# Sequence Variants of a Minibinder Against a Eurotiales AA1-like Protein

The starting design was a 79-residue minibinder that laid helices 3 and 4 across strands and loops of its target, an AA1-like domain-containing protein from Eurotiales. Nothing here was measured; every structure and outcome is a computed prediction.

Target sequence: MQFTNTAALACALFSSIGLAAPRESAWGSVATVQLANDHSGANANVNIPVDGEKRSVQELWGHTAVAEHGLVFASSTQLTAFKQTTSCTFTKGDKVEATLNAQKTWASFGGVVDLCDAYIVCECDL

Starting design: DKEIVRKFKRIEKKAEKEDPSAMDDLGKLLDDMVKSGVPGAQRMKDMFEEFQERMKGSFKALARFANHLRQFYLINLAD

The two are predicted to dock like this:
């Protein structure tokens, strides 16, 4: 008991099995993604874990400068901080709206679009 | 290179003033950078071609885009 008050020692005791020990992301990174409404001049950055999980654009940007009454409007997007193997994709239904990666860090939506029902996924492409 | 950064900043300022030469100036800068073998220049030119196709008529968008390409250049220069 007095020996076990050190969580770090518990990891050493298991030699190779620390089910709760490593909390570093298996993917190891976070991407910063900007949405911009180039007509209003509004823009906002959000940090998105690079973990392959689908995330709601409304939940991510709905309280930022690109939101009006919780509806998210953007005309372009960009990666502002990222690891070279990062790929982030916006989708709306089954349609790919834009893809960002180290070779293409800016993309257009083709005008101001409503993204409140869109999703983003950031993942590592090796 | 300070001169390339200065040219991007000048183009951004032209776009902010709605100078119609800003778009052509950016295209020329990118062409010169590709010819000079600047790292990442072809990627920037590809993004610029998408910008020209899809963002026509927005000087505010052009100014923001020029600033983004300047940052992209600086990232590739750091390598």
């Amino acid at each position: 008991m007095q020996f076990t008050n050190t969580a770090a020692l518990a990891c050493a005791l298991f030699s190779s099995i620390g089910l709760a020990a490593p909390r570093e992301s298996a993917w190891g990174s976070v991407a910063t993604v900007q949405l911009a409404n180039d007509h209003s001049g509004a823009n906002a950055n959000v940090n998105i874990p690079v973990d392959g999980e689908k995330r709601s654009v409304q939940e991510l940007w709905g309280h930022t400068a690109v939101a009006e009454h919780g509806l998210v409007f953007a005309s372009s997007t960009q990666l502002t901080a990222f690891k070279q193997t990062t790929s982030c994709t916006f989708t709306k239904g089954d349609k790919v709206e834009a893809t960002l990666n180290a070779q293409k860090t800016w993309a257009s939506f083709g005008g101001v679009v409503d993204l409140c029902d869109a999703y983003i996924v950031c993942e590592c492409d090796l | 290179d300070k001169e390339i950064v200065r040219k991007f900043k000048r183009i951004e300022k032209k776009a902010e003033k709605e100078d119609p030469s800003a778009m052509d100036d950016l295209g020329k800068l990118l062409d010169d950078m590709v010819k000079s073998g600047v790292p990442g220049a072809q990627r920037m030119k590809d993004m610029f071609e998408e910008f020209q196709e899809r963002m026509k008529g927005s000087f505010k968008a052009l100014a923001r885009f020029a600033n983004h390409l300047r940052q992209f250049y600086l990232i590739n220069l750091a390598d």

Binder residues M47, E50, F51, M55, F65 and H68 surrounded target W106. The binder's E50 and R64 formed salt bridges with target K104 and D38, respectively, while its H68 hydrogen-bonded to target Q78 and T105. Each design was compared with the parent sequence, the best obtained up to that point, and mutations were carried forward only where stated.

## 1. K60D

K60D reduced predicted binding. The lysine, in helix 4, had only grazed target D38, and the mutant could not be placed reliably. Repulsion between the two aspartates is a plausible cause.

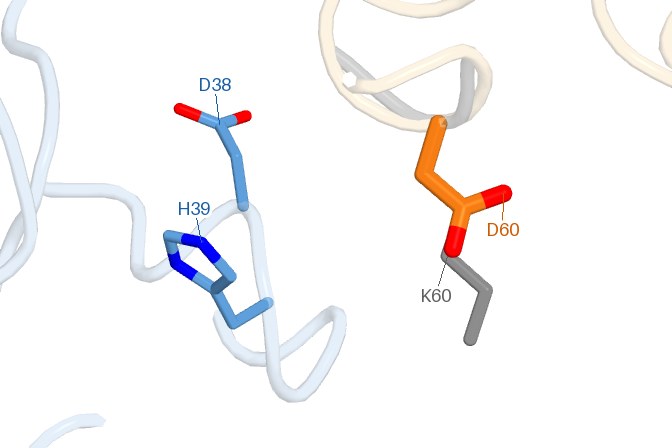
K60D overlaid on the parent pose near target D38 and H39, with the old side chain gray, the new one orange and target residues blue. The close-ups each come from a single predicted structure, whose polar contacts are dashed; a bond that most other predictions lack is treated as absent in the text.

## 2. E50Y, F65Y and H68I

Together, E50Y, F65Y and H68I came out far behind in the prediction, with no dependable binding mode. All three original residues had touched target W106. The mutations also removed the groups that bonded to target K104, Q78 and T105, so no single cause could be assigned.

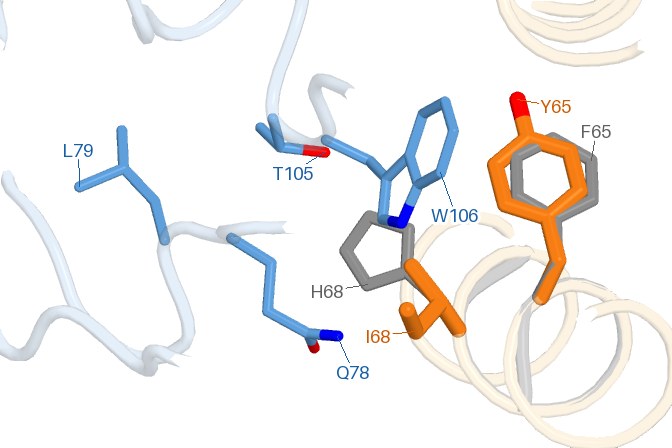
H68I and F65Y overlaid on the parent pose, with target Q78, T105 and W106.

## 3. R64F

The R64F design was predicted to bind worse. From helix 4, arginine had paired with target D38 and hydrogen-bonded to the backbone of target G41. Phenylalanine can do neither, which may explain why the mutant's placement was uncertain.

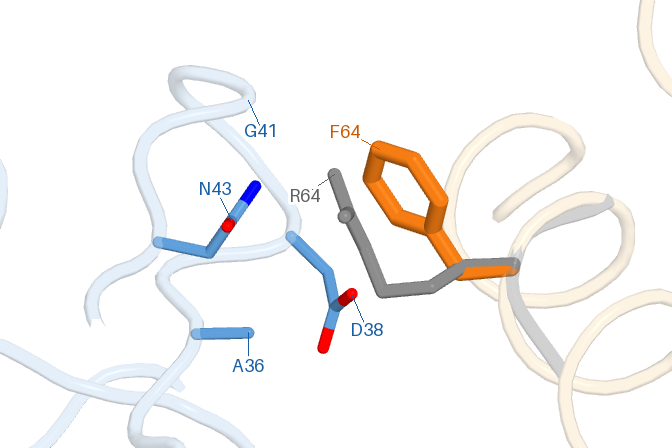
R64F overlaid on the parent pose, near target D38 and G41.

## 4. R43L, F65L and H68R

Combining R43L, F65L and H68R greatly reduced predicted binding. In the parent sequence, R43 had rested against target Q103, F65 against target W106, and H68 against target Q78, T105 and W106. No trustworthy complex emerged, and the individual effects could not be separated.

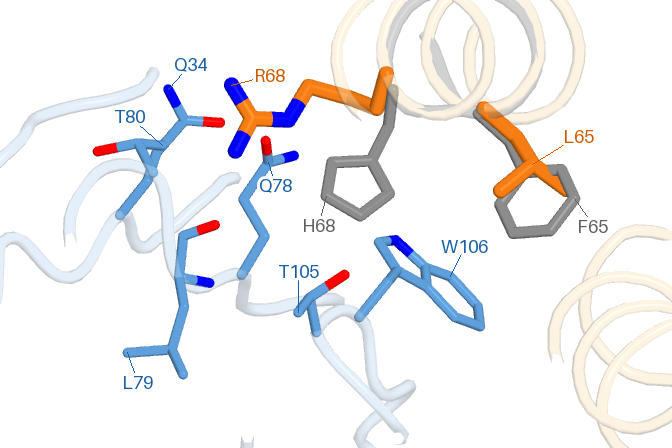
H68R and F65L overlaid on the parent pose, with target Q78, T105 and W106.

## 5. F51W

With F51W, the binder was predicted to bind far more weakly. The phenylalanine in helix 3 had lain against target W106, whereas the mutant found no convincing position. The larger indole probably did not fit this crowded site.

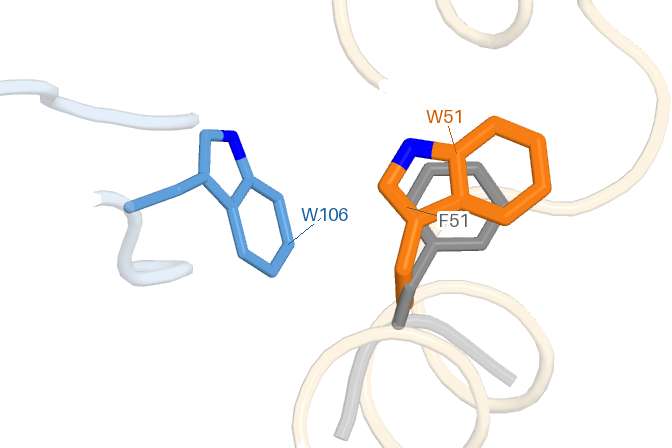
F51W beside target W106.

## 6. R43N

R43N greatly improved predicted binding and was carried forward. Both side chains at this helix 3 position touched target Q103, but binder I75 now also reached target F82. The shorter, neutral residue may have let the helices settle more closely onto the target.

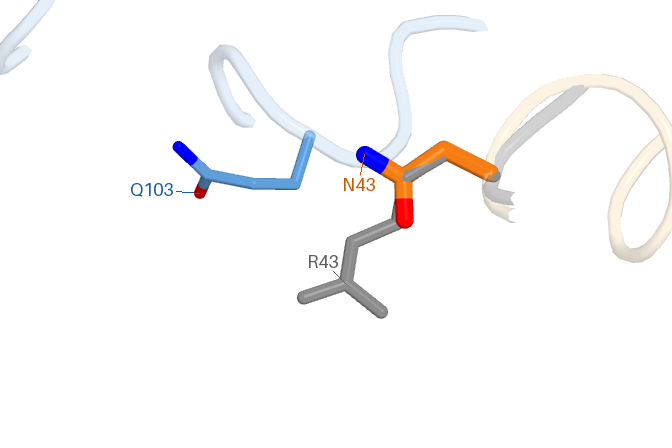
R43N beside target Q103, with the old binder overlaid on the new pose.

## 7. M55R

M55R came out behind the new parent sequence in the prediction. Methionine, in the loop between helices 3 and 4, had contacted target D38, W106 and S108. Arginine kept only D38, forming a salt bridge as binder R64 lost its own. The design apparently gave up packing merely to exchange one ion pair for another.

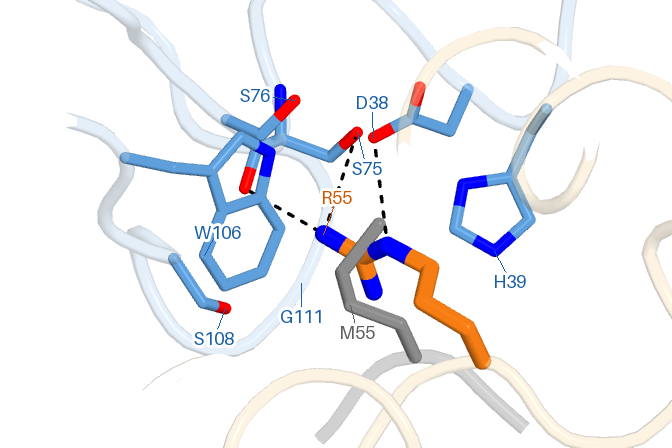
M55R with target D38, W106 and S108.

## 8. F65S

Predicted binding fell sharply with F65S. The ring in helix 4 had leaned on target W106, and without it the binder could not be positioned with confidence. Serine was presumably too small and polar to cover the indole.

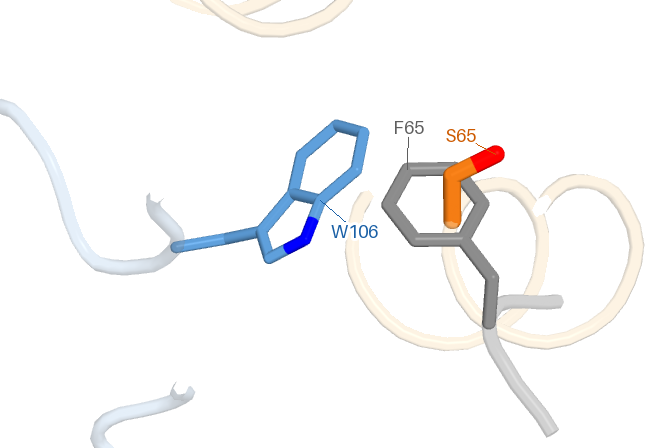
F65S beside target W106.

## 9. A61V

The A61V design was predicted to bind more weakly. Alanine and valine both touched target D38, so the contacts did not explain the result. Valine's branched side chain may be less suited to helix 4.

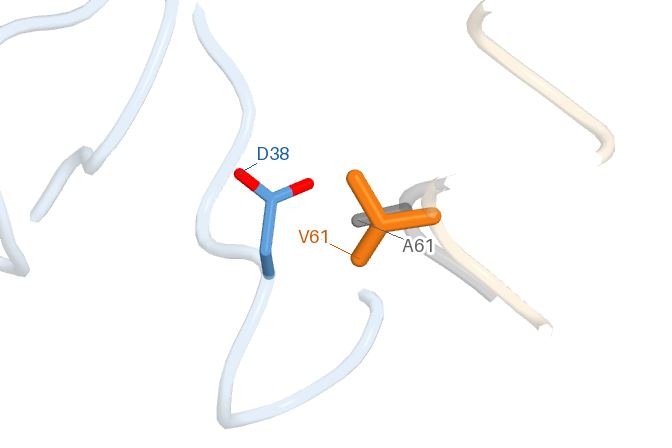
A61V beside target D38.

## 10. H68Y

H68Y left the design far behind in the prediction. Histidine, in helix 4, had hydrogen-bonded to target Q78 and to both the side chain and backbone of target T105. Tyrosine lay against target Q78 and W106 without those bonds, suggesting that aromatic packing alone was insufficient.

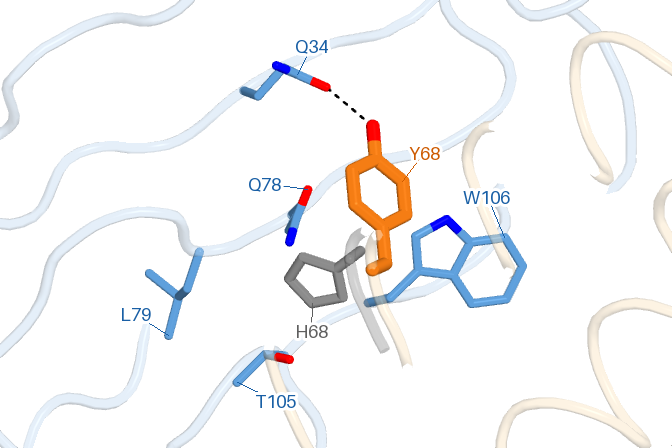
H68Y with target Q78, T105 and W106.

## 11. V38I, M47Q and R54H

The design carrying V38I, M47Q and R54H was predicted to bind much worse, and its placement was unreliable. Binder V38, in a loop, had made no persistent contact, while M47 had covered target K104, T105 and W106, and R54 had met target S108 and G110. Polarity at position 47 may have contributed, but was not isolated here.

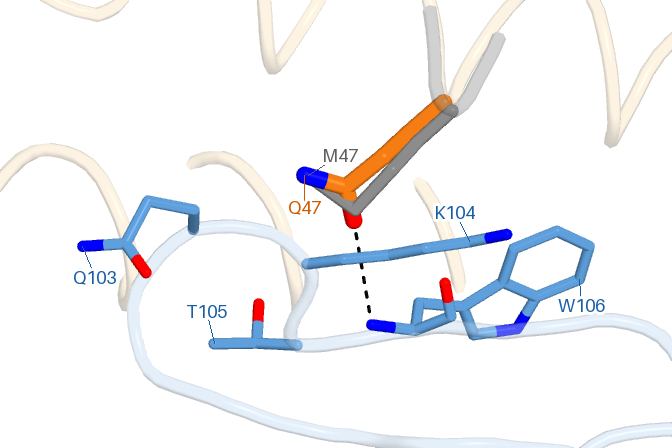
M47Q with target K104, T105 and W106.

## 12. S21K

S21K left predicted binding essentially unchanged and was not retained. Neither residue at this helix 2 position made lasting contact with the target, consistent with a site outside the interface.

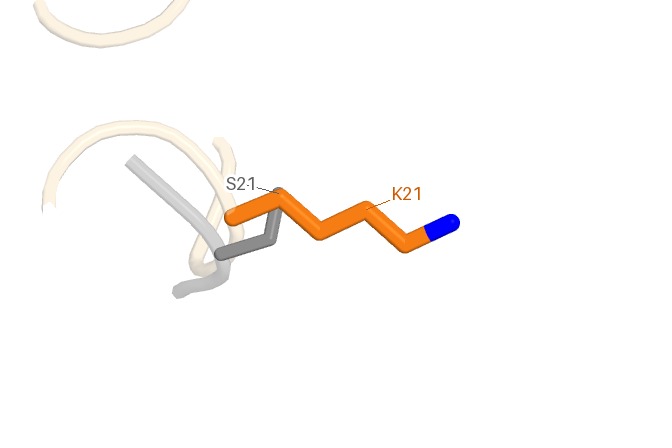
S21K, with no target residue near enough to be drawn.

## 13. M47N

Predicted binding was greatly reduced by M47N. Methionine, in helix 3, had stretched across target K104, T105 and W106. Asparagine still touched K104 and W106 and added hydrogen bonds to the T105 and W106 backbone, but the binder shifted. Its F72 gained target F82, while its E50 lost target W106 and S108, including the backbone hydrogen bond. The new contacts seemingly could not replace methionine's nonpolar fit.

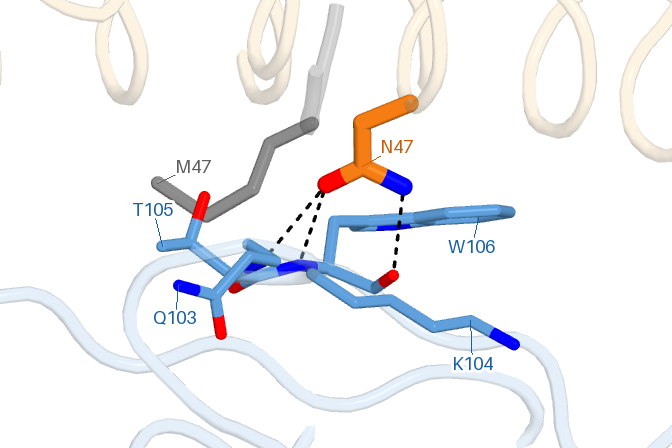
M47N with target K104, T105 and W106.

## 14. D79Q

The D79Q design was predicted to bind more tightly and became the parent sequence. The binder's last residue touched target Q84 before and after, so the contacts offered no explanation, although removing a negative charge may have helped.

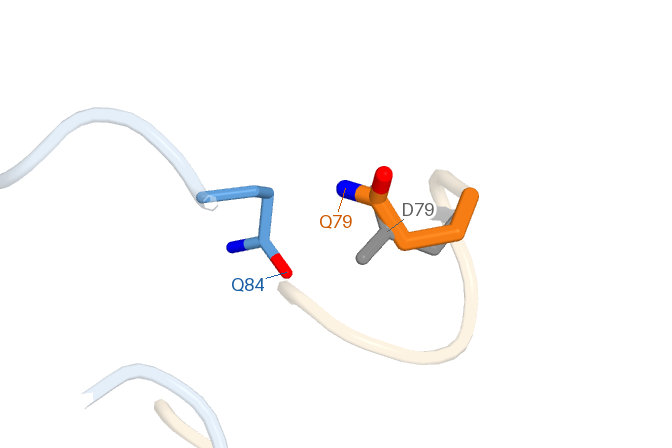
D79Q beside target Q84.

## 15. N43L, M47I and M55R

N43L, M47I and M55R jointly came out far behind in the prediction, yielding no reliable complex. The replaced residues had contacted the target from Q103 to W106, and at D38. M55R had been unfavorable alone, but the share of the other mutations was unknown.

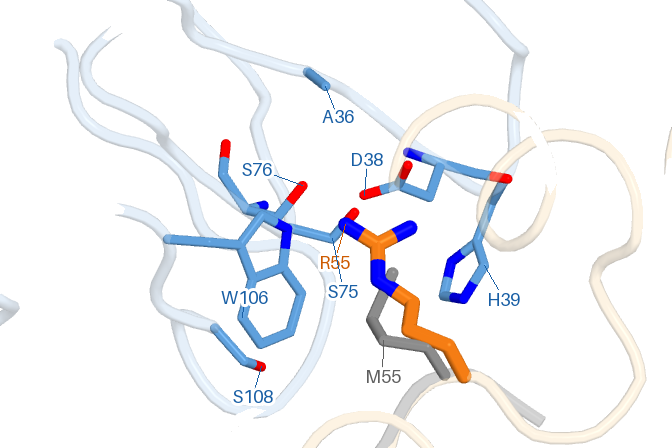
M55R overlaid on the parent pose, with target D38, W106 and S108.

## 16. K13D, M47Q and H68F

With K13D, M47Q and H68F, predicted binding was much weaker and the binding mode unresolved. Binder K13, in helix 1, had no stable target contact. Likelier causes were a polar residue beside target W106 and phenylalanine's inability to hydrogen-bond to target Q78 and T105.

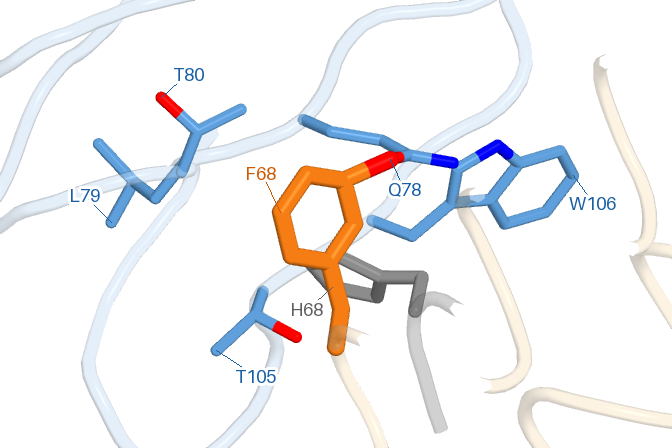
H68F with target Q78, T105 and W106.

## 17. F72Q

The F72Q design was predicted to bind far worse. The helix 4 ring had rested on target Q103 and T105; glutamine instead hydrogen-bonded to target T105 and the A102 backbone. The binder moved, bringing its H68 against target W106 but separating its N43, M47 and A61 from target Q103, T105 and D38, respectively. A ring here probably helped to seat the helix.

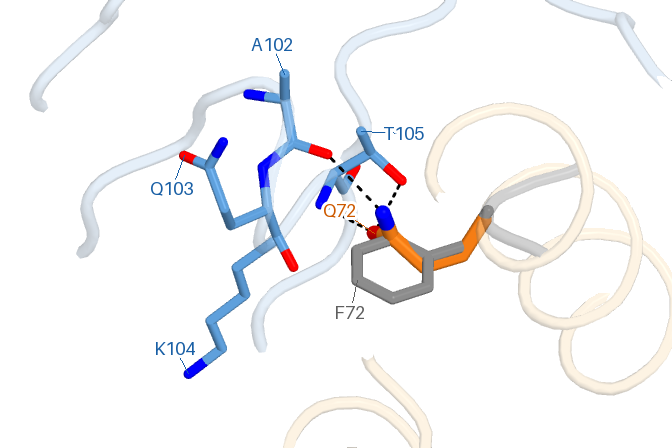
F72Q with target A102, Q103 and T105, the old binder overlaid on the new pose.

## 18. F65Y

On its own, F65Y greatly reduced predicted binding. Phenylalanine had sat against target W106, and the mutant had no well-defined placement. Tyrosine differs only by a hydroxyl, which may have lacked room or a hydrogen-bonding partner.

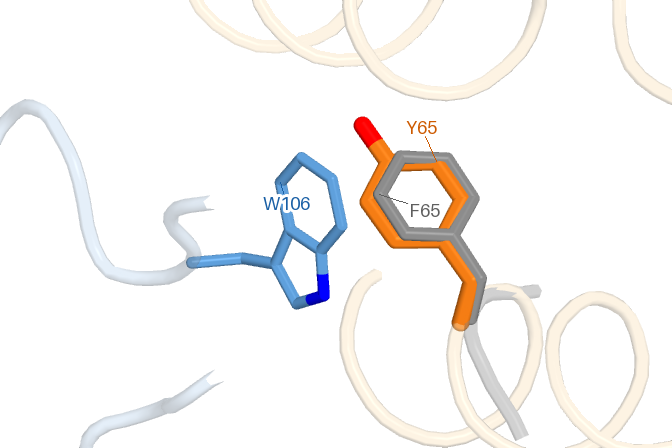
F65Y beside target W106.

## 19. R54H, F72Y and I75F

R54H, F72Y and I75F together came out ahead in the prediction, and all were kept. Binder H54 preserved arginine's contacts with target S108 and G110. In helix 4, Y72 stayed on target T105 and exchanged target Q103 for A102, hydrogen-bonding to its backbone, while F75 retained target F82 and added Q84. Binder M55 also gained target S75. The added contacts plausibly helped, though no single mutation could be credited.

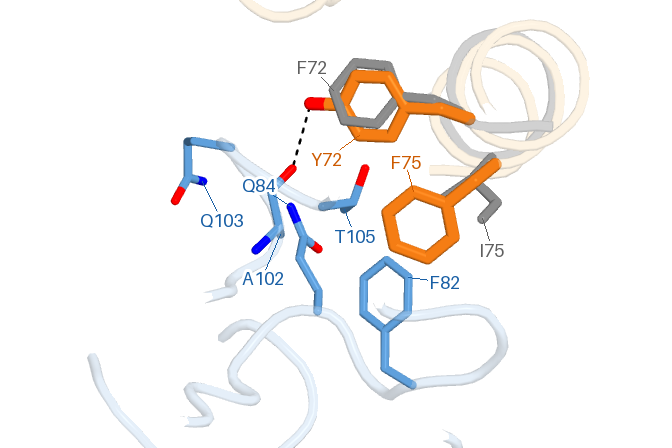
F72Y and I75F with target F82, Q84, A102 and T105.

## The final design and the target's preferences

The best design carried R43N, R54H, F72Y, I75F and D79Q. Its interface was modelled with confidence, and it was predicted to bind far better than the starting design.

Final sequence: DKEIVRKFKRIEKKAEKEDPSAMDDLGKLLDDMVKSGVPGAQNMKDMFEEFQEHMKGSFKALARFANHLRQYYLFNLAQ

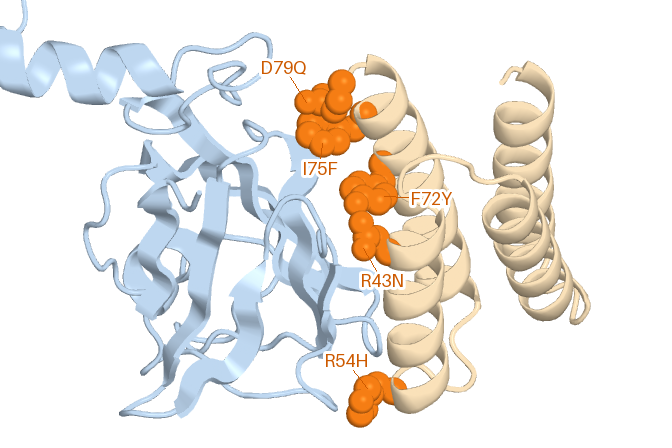
The final complex, with the target pale blue, the binder pale orange and side chains that differ from the start as orange spheres.

The predictions favored close nonpolar packing around target W106, supplied by binder M47, F51, M55 and F65. Around this core, they favored histidine at 68 for hydrogen bonds to target Q78 and T105, arginine at 64 and a small alanine at 61 beside target D38, and asparagine over arginine at 43. Binder E50 kept its salt bridge to target K104 but was never varied alone. Toward target A102 and F82, aromatic residues at 72 and 75 were favored, although the evidence for Y72 and F75, like that for H54, came from a combination.

The predictions argued against polar residues at binder positions 47, 55 and 65, larger rings at 51, 65 and 68, and an acid at 60, near target D38. New hydrogen bonds or salt bridges did not appear to pay when they displaced existing packing.